# Designing a minibinder for a NUDIX hydrolase

The target is a NUDIX hydrolase from Hellea sp.

Target sequence: METRLSKKFINCTGIACFKGDEILLIRRGNPPRKGEWSIPGGKIEFGESETKAALRELYEETGIKASIEKKINQVEFNEEGFKYILHNYSAMWISGKPTAGSDALDAKFIKLNKLSKYKLWKKTQKTITAAYN

Starting minibinder: MENLSESEREAARQVRSFLEDKLARRFRQSGGSLSRETLEEIFENVHESFKVYSDFSEVAFRALEELRREFLGQ

The predicted pose of the binder on its target:
């Protein structure tokens, strides 16, 4: 069997966590897009499922506990010579108040009808819309 | 859930309320019905999500199982 010589893939998760008509956003503390708002997420660790990684990252970044609803999409992007695959999930808030932890500068629930007030990556906006609908 | 403290009774109520809200949302999204397969998926996803967190009590898991039996007949 021939070894593939193509792209290196870094698998990550994103989690669109809803509390009623509010979406949980974090303010990015690291490049890329430092200072922009996004849904929580991060790299999948060895031996970890996508959903466990999503919930772990959510808790680490914001202190929020949630229940997975469904997989929304996969978003591919290139950064620093690597190809990233972002596995996005929706979730429903169980408990906790957002507290920025880890590498996030801020964390809060935002009314969906106020989302336009926040600087979001276009792919993140599409993910949130898909998760809600 | 006999001999439960008020704190434990509150935890069980919170699980039921959460589940009922989750089911109601999926019911509306599906146009007014939930298949057995969808119900099983919902309960499995909630159970697996609770397992991620070390501080969910045995009462919370028991409440979830009681609701599963109520909706799925098990």
């Amino acid at each position: 069997m021939e070894t593939r010589l193509s792209k290196k893939f870094i698998n990550c998760t994103g989690i669109a966590c809803f509390k009623g008509d509010e979406i949980l956003l974090i303010r990015r503390g690291n490049p890329p897009r430092k200072g922009e708002w996004s849904i929580p997420g991060g790299k999948i660790e060895f031996g970890e499922s996508e959903t466990k990684a999503a919930l772990r990252e959510l808790y680490e970044e914001t202190g929020i506990k949630a229940s997975i609803e469904k997989k929304i999409n996969q978003v591919e992007f290139n950064e620093e010579g690597f190809k990233y695959i972002l596995h996005n999930y929706s979730a429903m808030w169980i408990s906790g108040k957002p507290t920025a932890g880890s590498d996030a500068l801020d964390a809060k629930f935002i009314k969906l009808n106020k989302l336009s007030k926040y600087k979001l990556w276009k792919k993140t906006q599409k993910t949130i819309t898909a998760a809600y609908n | 859930m006999e001999n439960l403290s008020e704190s434990e009774r509150e935890a069980a109520r919170q699980v039921r309320s959460f589940l009922e809200d989750k089911l109601a949302r999926r019911f509306r999204q599906s146009g007014g019905s939930l298949s057995r397969e969808t119900l099983e998926e919902i309960f499995e996803n909630v159970h697996e999500s609770f397992k991620v967190y070390s501080d969910f009590s045995e009462v919370a898991f028991r409440a979830l199982e009681e609701l599963r039996r109520e909706f799925l007949g098990q």

All structures and binding effects here are computer predictions, not measurements.

## The contacts around target Glu69 and Ile94

What happens when the starting binder takes K22L + V46A? Binding is predicted to improve greatly, and this becomes the current lead. In the first helix, Lys22 formed a salt bridge with target Glu69 and hydrogen bonds to Ser67 and the Ile68 backbone. Leu22 gives these up but still rests against Glu69 and Met92, while binder Arg26 gains a bridge to Glu69 and Arg25 bonds to the target's Ala131 backbone. Position 46, in the second helix, only grazes target Ser67 either way. Leucine may suit the greasy methionine, with a neighbor supplying the charge, though the two changes cannot be separated.

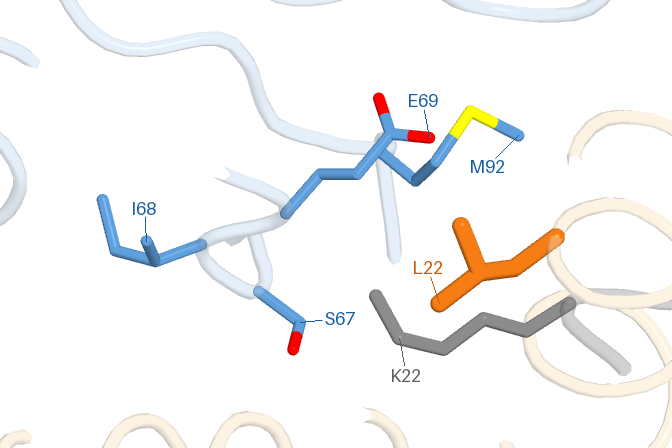
K22L beside target Ser67, Ile68, Glu69 and Met92, with the old side chain gray, the new one orange and the target blue. Only one of the repeated predictions is pictured each time, with dashes for its possible hydrogen bonds; the discussion ignores those that don't recur across predictions.

How does Q14M + Y53K fare? It is predicted to bind far worse. Gln14, in the first helix, only brushed target Ile94 and Ser95, whereas Tyr53, in a loop, lay against Lys65 and bonded to the Ala66 backbone. The variant cannot be placed reliably, so its contacts are unknown. Putting a lysine beside target Lys65 plausibly trades packing for repulsion.

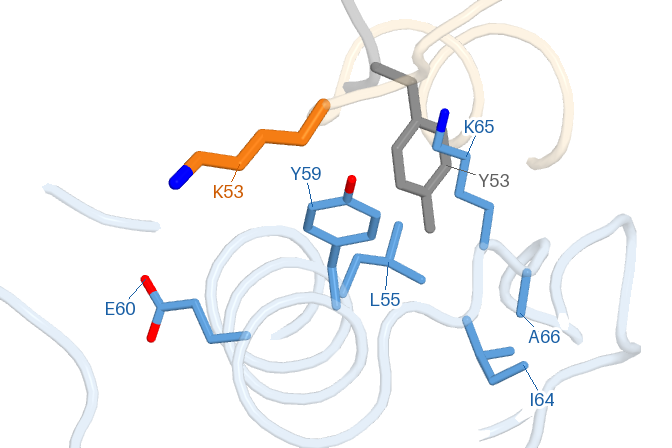
Y53K near target Leu55, Lys65 and Ala66.

What about A46V + F50L in the second helix? The pair is predicted to impair binding. The restored Val46 still only grazes target Ser67, and Leu50 hardly reaches the Ile94 that Phe50 covered. Binder Arg26 and Asn45 also lose their bonds to Glu69. Leucine may be too short here, but the valine could contribute.

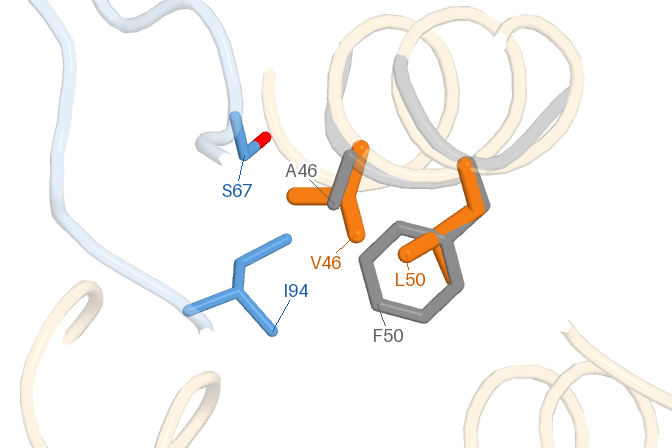
F50L and A46V with target Ser67 and Ile94.

Where does F18V + R25L take the first helix? It is predicted to bind far better and becomes the current lead. Val18 keeps the old ring's contacts with target Met92 and Ile94 but leaves Ser67. Leu25 gives up arginine's Glu69 bridge, Ala131 bond and contact with the target's own Phe18, and settles against Glu69, Met92 and Tyr132. Binder Asp21 now reaches Met92, and Arg26 bonds to the Glu69 backbone. Together, these compact nonpolar side chains may seat the helix more snugly.

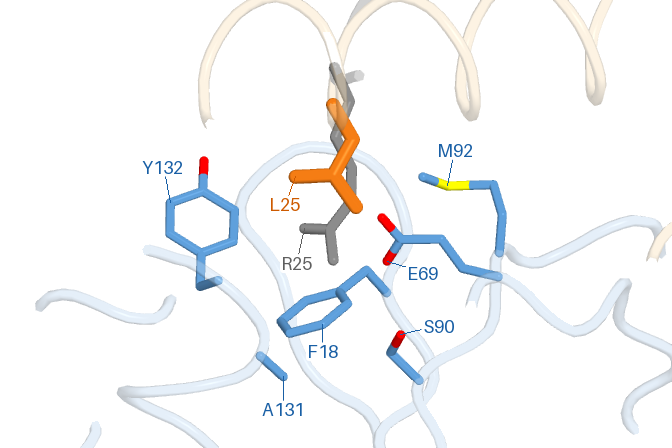
R25L among target Phe18, Glu69, Met92, Ala131 and Tyr132.

How does the second helix respond to N45R + F50I? Predicted binding is much worse. Asn45 lay against target Ile68 and bonded to the Glu69 backbone, while Arg45 merely skims that area. Ile50, like leucine earlier, scarcely reaches Ile94. A short polar group and an aromatic ring seem to fit these spots better.

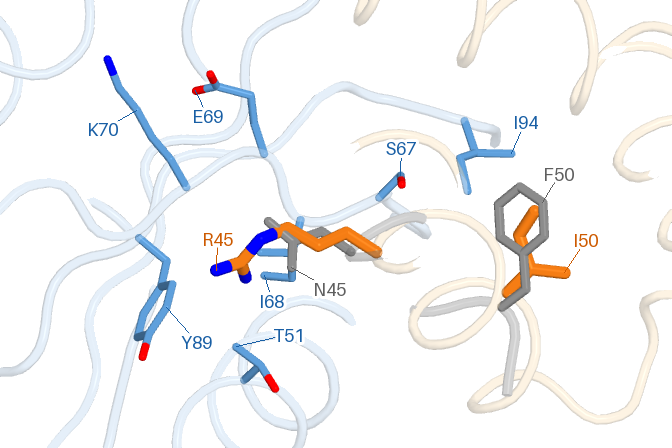
N45R and F50I near target Ser67, Ile68, Glu69 and Ile94.

## The rim of the interface

What follows from Q14I + E20G + F56L? The set is predicted to impair binding. In the current lead, Gln14 and the loop residue Phe56 both lean on target Ile94. Ile14 only brushes it, and Leu56 has no lasting contact. Position 20 stays off the target, although glycine can loosen a helix. Thinner coverage of Ile94 is a likely cost.

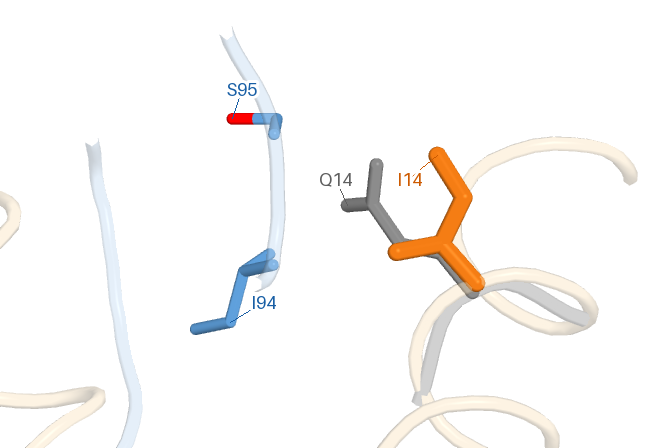
Q14I beside target Ile94 and Ser95.

What does R28T + E41L do? It is predicted to bind far worse. Late in the first helix, Arg28 lay along target Tyr132 and bonded to its backbone, and the shorter threonine does neither. In the second helix, Leu41 loses glutamate's faint contact with target Lys70. Binder Leu25 also slips off Met92. This edge may need arginine's reach.

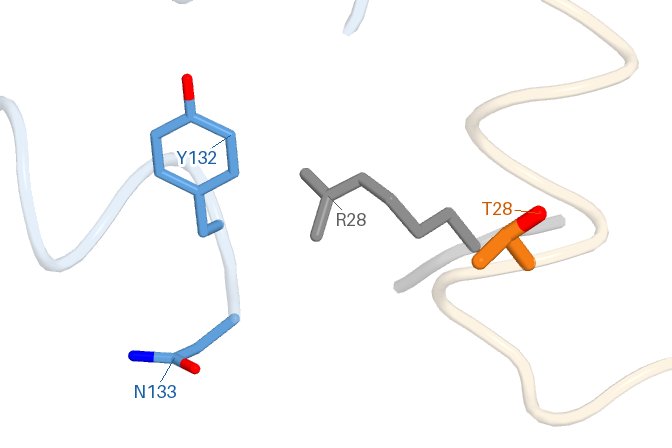
R28T near target Tyr132 and Asn133.

And V18T + E41Y + A46G? Binding is predicted to suffer greatly, and no dependable pose emerges. Val18 sat against target Met92 and Ile94, while Glu41 and Ala46 made only glancing contacts. Threonine has valine's shape but brings a hydroxyl to a greasy patch, and glycine may destabilize the second helix. Neither explanation is tested alone.

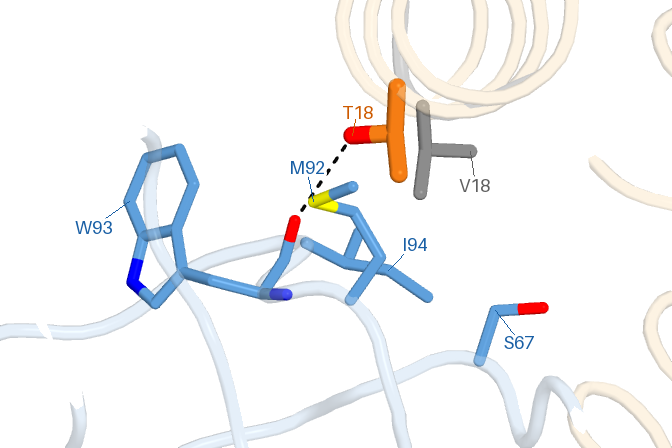
V18T with target Ser67, Met92, Trp93 and Ile94.

What comes of S5N + Q14R + L23F? This design is predicted to bind better and takes over as the current lead. Gln14 rested on target Ile94. Arg14 keeps that contact, extends to Trp93 and bonds to the Ile94 backbone, using both its long hydrocarbon stem and its polar tip. Positions 5 and 23 stay off the target, so arginine is the likeliest contributor, though all three changes carry forward together.

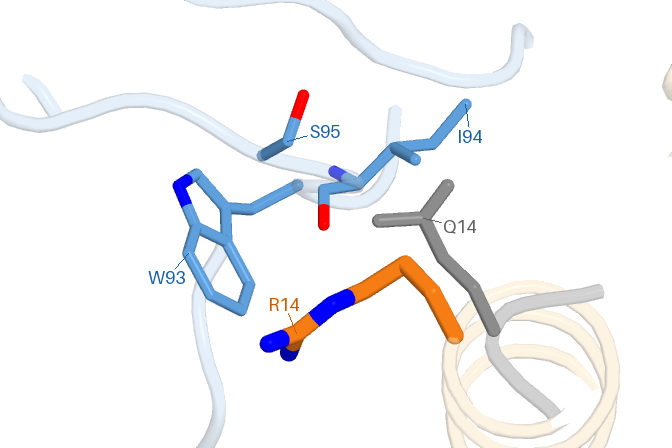
Q14R beside target Trp93, Ile94 and Ser95.

## The first helix over target Met92

How does D21G + L25R + F71L compare? It is predicted to bind worse. Gly21 loses most of aspartate's contact with target Met92, and position 71, in the third helix, stays off the target. Arg25 keeps leucine's contacts and regains Phe18, the Glu69 bridge and the Ala131 bond, but binder Arg26 loses its own bridge and backbone bond to Glu69.

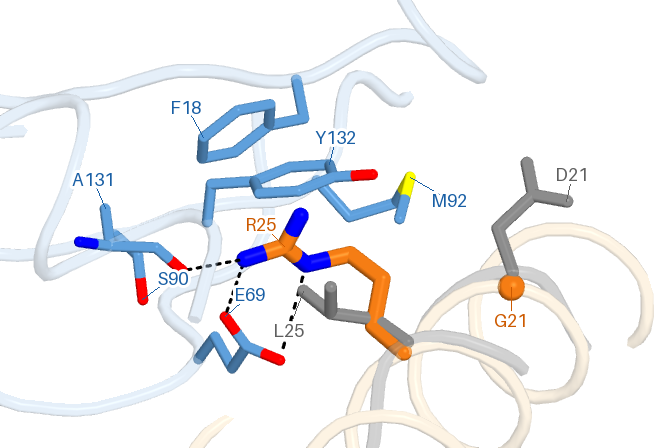
L25R and D21G near target Phe18, Glu69, Met92 and Ala131.

Is E6P + L25R + F56L any different? It too is predicted to impair binding. Position 6 has no lasting target contact as either residue, and Leu56 lets go of target Ile94. Arg25 again bridges to Glu69 while Arg26 loses its bonds there, this time with binder Asp21 intact.

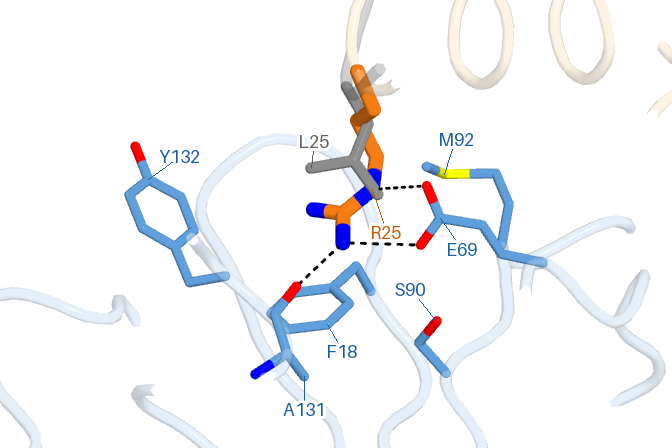
L25R with target Phe18, Glu69, Met92 and Ala131.

What if the combination is D21G + L25R + F56L? Again, the prediction is worse binding. Gly21 scarcely meets target Met92, Leu56 leaves Ile94, and Arg25 gains its bonds as Arg26 loses them. The recurring pattern suggests that the arginines compete for Glu69 in this design, although both bridged it in an earlier lead and L25R is never tried alone.

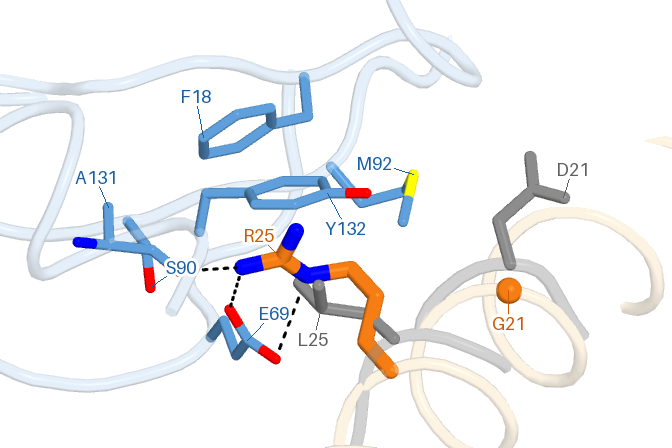
L25R and D21G beside target Glu69, Met92 and Tyr132.

How about D21E + L25D + Y53W? These changes are predicted to impair binding severely. Glu21 still touches target Met92, and Trp53 keeps tyrosine's contacts while adding Leu55 and Tyr59. Asp25, however, leaves Met92 and puts a negative charge beside Glu69. Binder Val18 also loses Met92, and Arg26 its Glu69 bonds. Repulsion probably contributes, and position 25 seems better served by leucine than by either charge.

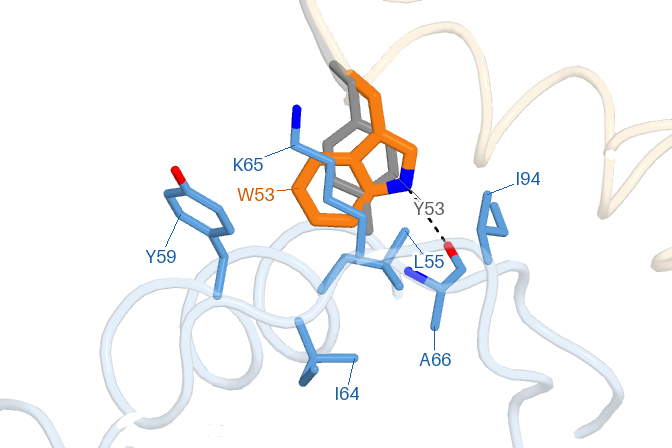
Y53W among target Leu55, Tyr59, Lys65 and Ala66.

## The flanking helices and loop

What results from E41R + F50W + F56A? The variant is predicted to bind much worse. Arg41 presses a positive charge against target Lys70, which glutamate only approached. Trp50 keeps Ile94 and adds Ser67, but Ala56 abandons Ile94. The first helix also changes partners, with Arg26 and Gln29 trading bonds to target Glu69 and Lys70 for bonds to the Ala131 and Asn133 backbones. Repulsion and the missing ring may both matter, so tryptophan's own effect is unclear.

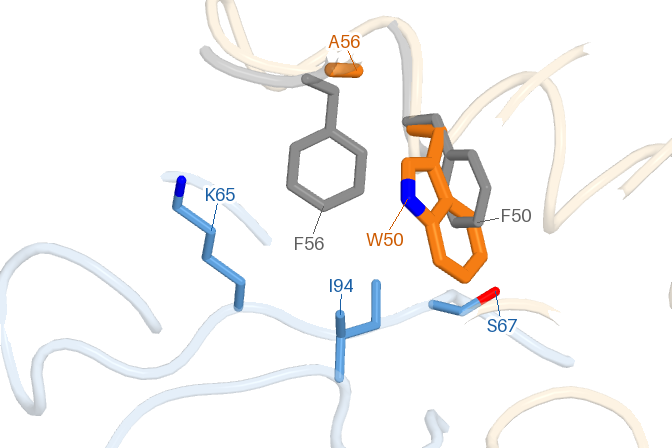
F50W and F56A near target Lys65, Ser67 and Ile94.

What does R26W + N45P bring? Predicted binding falls sharply, and the binder finds no reliable placement. Both original residues bonded to the target's Glu69 backbone, and Arg26 also bridged to its side chain. Tryptophan cannot supply that charge, while proline lacks asparagine's amide and tends to disrupt helices.

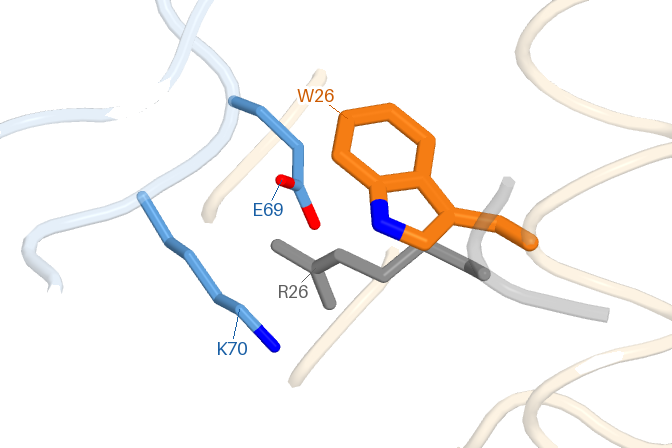
R26W laid onto the earlier design's pose, beside target Glu69 and Lys70.

How does E40R + Q74E turn out? Predicted binding is essentially unchanged, and the current lead stays. Neither position 40 in the second helix nor position 74 at the chain's end holds a target contact before or after, which probably explains why the new charges are tolerated.

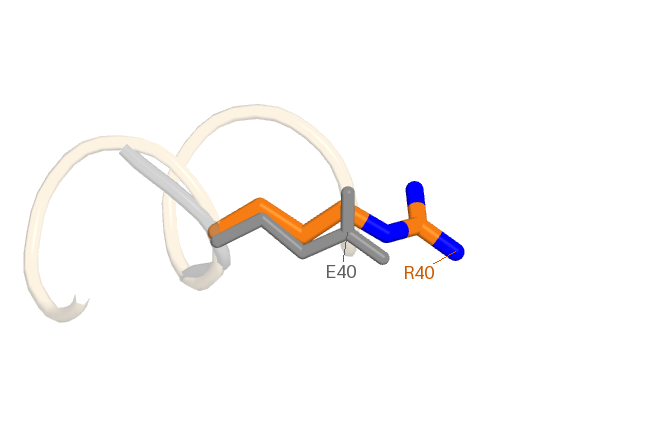
E40R, with no target residue close enough to be drawn.

What is the effect of R14Y + V52Y + D55S? It is predicted to bind far worse. Tyr14 loses arginine's hold on target Trp93 and the Ile94 backbone, and only skims Ile94 and Ser95. Binder Tyr52 meets target Lys52 and Leu55 as valine did. In the loop, Ser55 replaces a salt bridge to Lys65 with a hydrogen bond. The design seems to give up anchoring at both ends without gaining new partners.

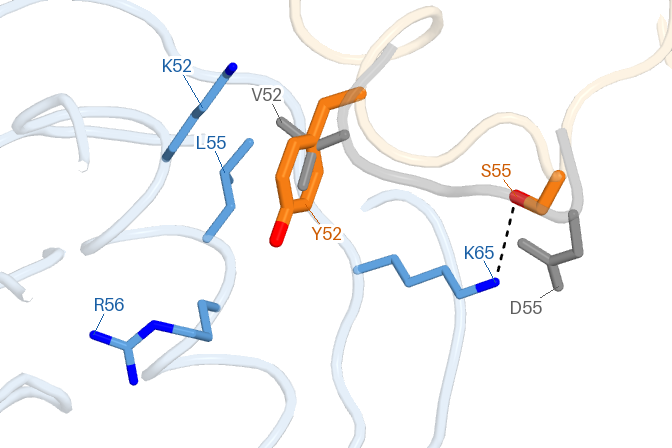
V52Y and D55S near target Lys52, Leu55 and Lys65.

What happens with V18G + D21W? The pair is predicted to impair binding greatly. Gly18 leaves target Ile94 and hardly meets Met92, while Trp21 turns from Met92 toward the target's Phe18 and Gly20. Binder Arg14 and Leu25 lose packing too. A gap beside a bulky ring may unseat the first helix.

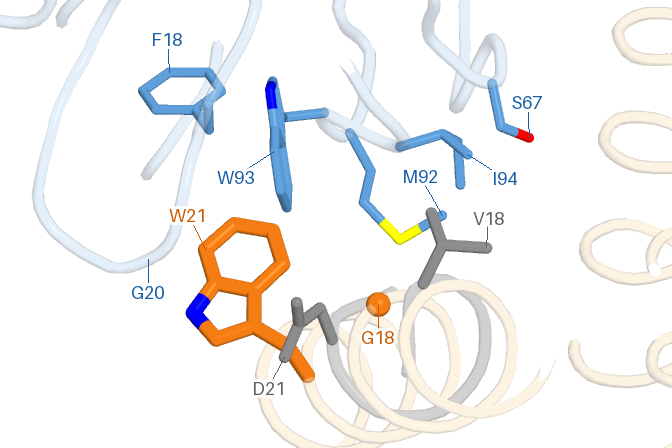
V18G and D21W with target Phe18, Gly20, Met92 and Ile94.

## What this target wants

The best design is the lead from the ninth round, carrying S5N + Q14R + F18V + K22L + L23F + R25L + V46A. It is predicted to bind far better than the starting binder, with a confidently modelled interface.

Final minibinder: MENLNESEREAARRVRSVLEDLFALRFRQSGGSLSRETLEEIFENAHESFKVYSDFSEVAFRALEELRREFLGQ

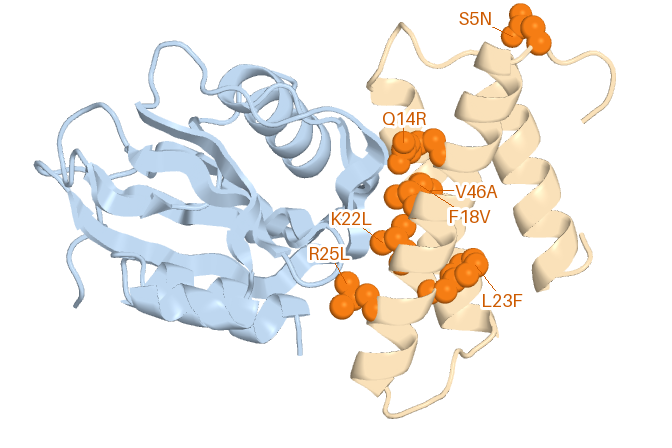
The whole final complex, with the target pale blue, the binder pale orange and side chains that differ from the start as orange spheres.

Since every round combined changes, preferences at single positions are inferences. The predictions favor nonpolar coverage of target Met92 and Ile94, with binder Val18, Leu22 and Leu25 over the methionine, Asp21 alongside, and Val18, Phe50 and Phe56 around the isoleucine.

Around that patch, they favor side chains that reach specific partners. Binder Arg14 meets target Trp93 and the Ile94 backbone, Arg26 pairs with Glu69, Arg28 lies along Tyr132, and Gln29 bonds to Lys70 and Ala131. Short polar Asn45 and Ser49 bond to the backbone of the target strand at Glu69 and Ile68. Aromatic Tyr53 and acidic Asp55 attend to target Lys65, while binder Val52 touches the target helix at Lys52 and Leu55.

The predictions argue against a charge at binder position 25, glycine or threonine at 18, and loss of the rings at 50 and 56. They also discourage new like charges beside target Lys65, Glu69 or Lys70, and glycine or proline within the contacting helices. Extra contacts alone do not ensure better predicted binding, particularly when a neighbor loses its hold in exchange.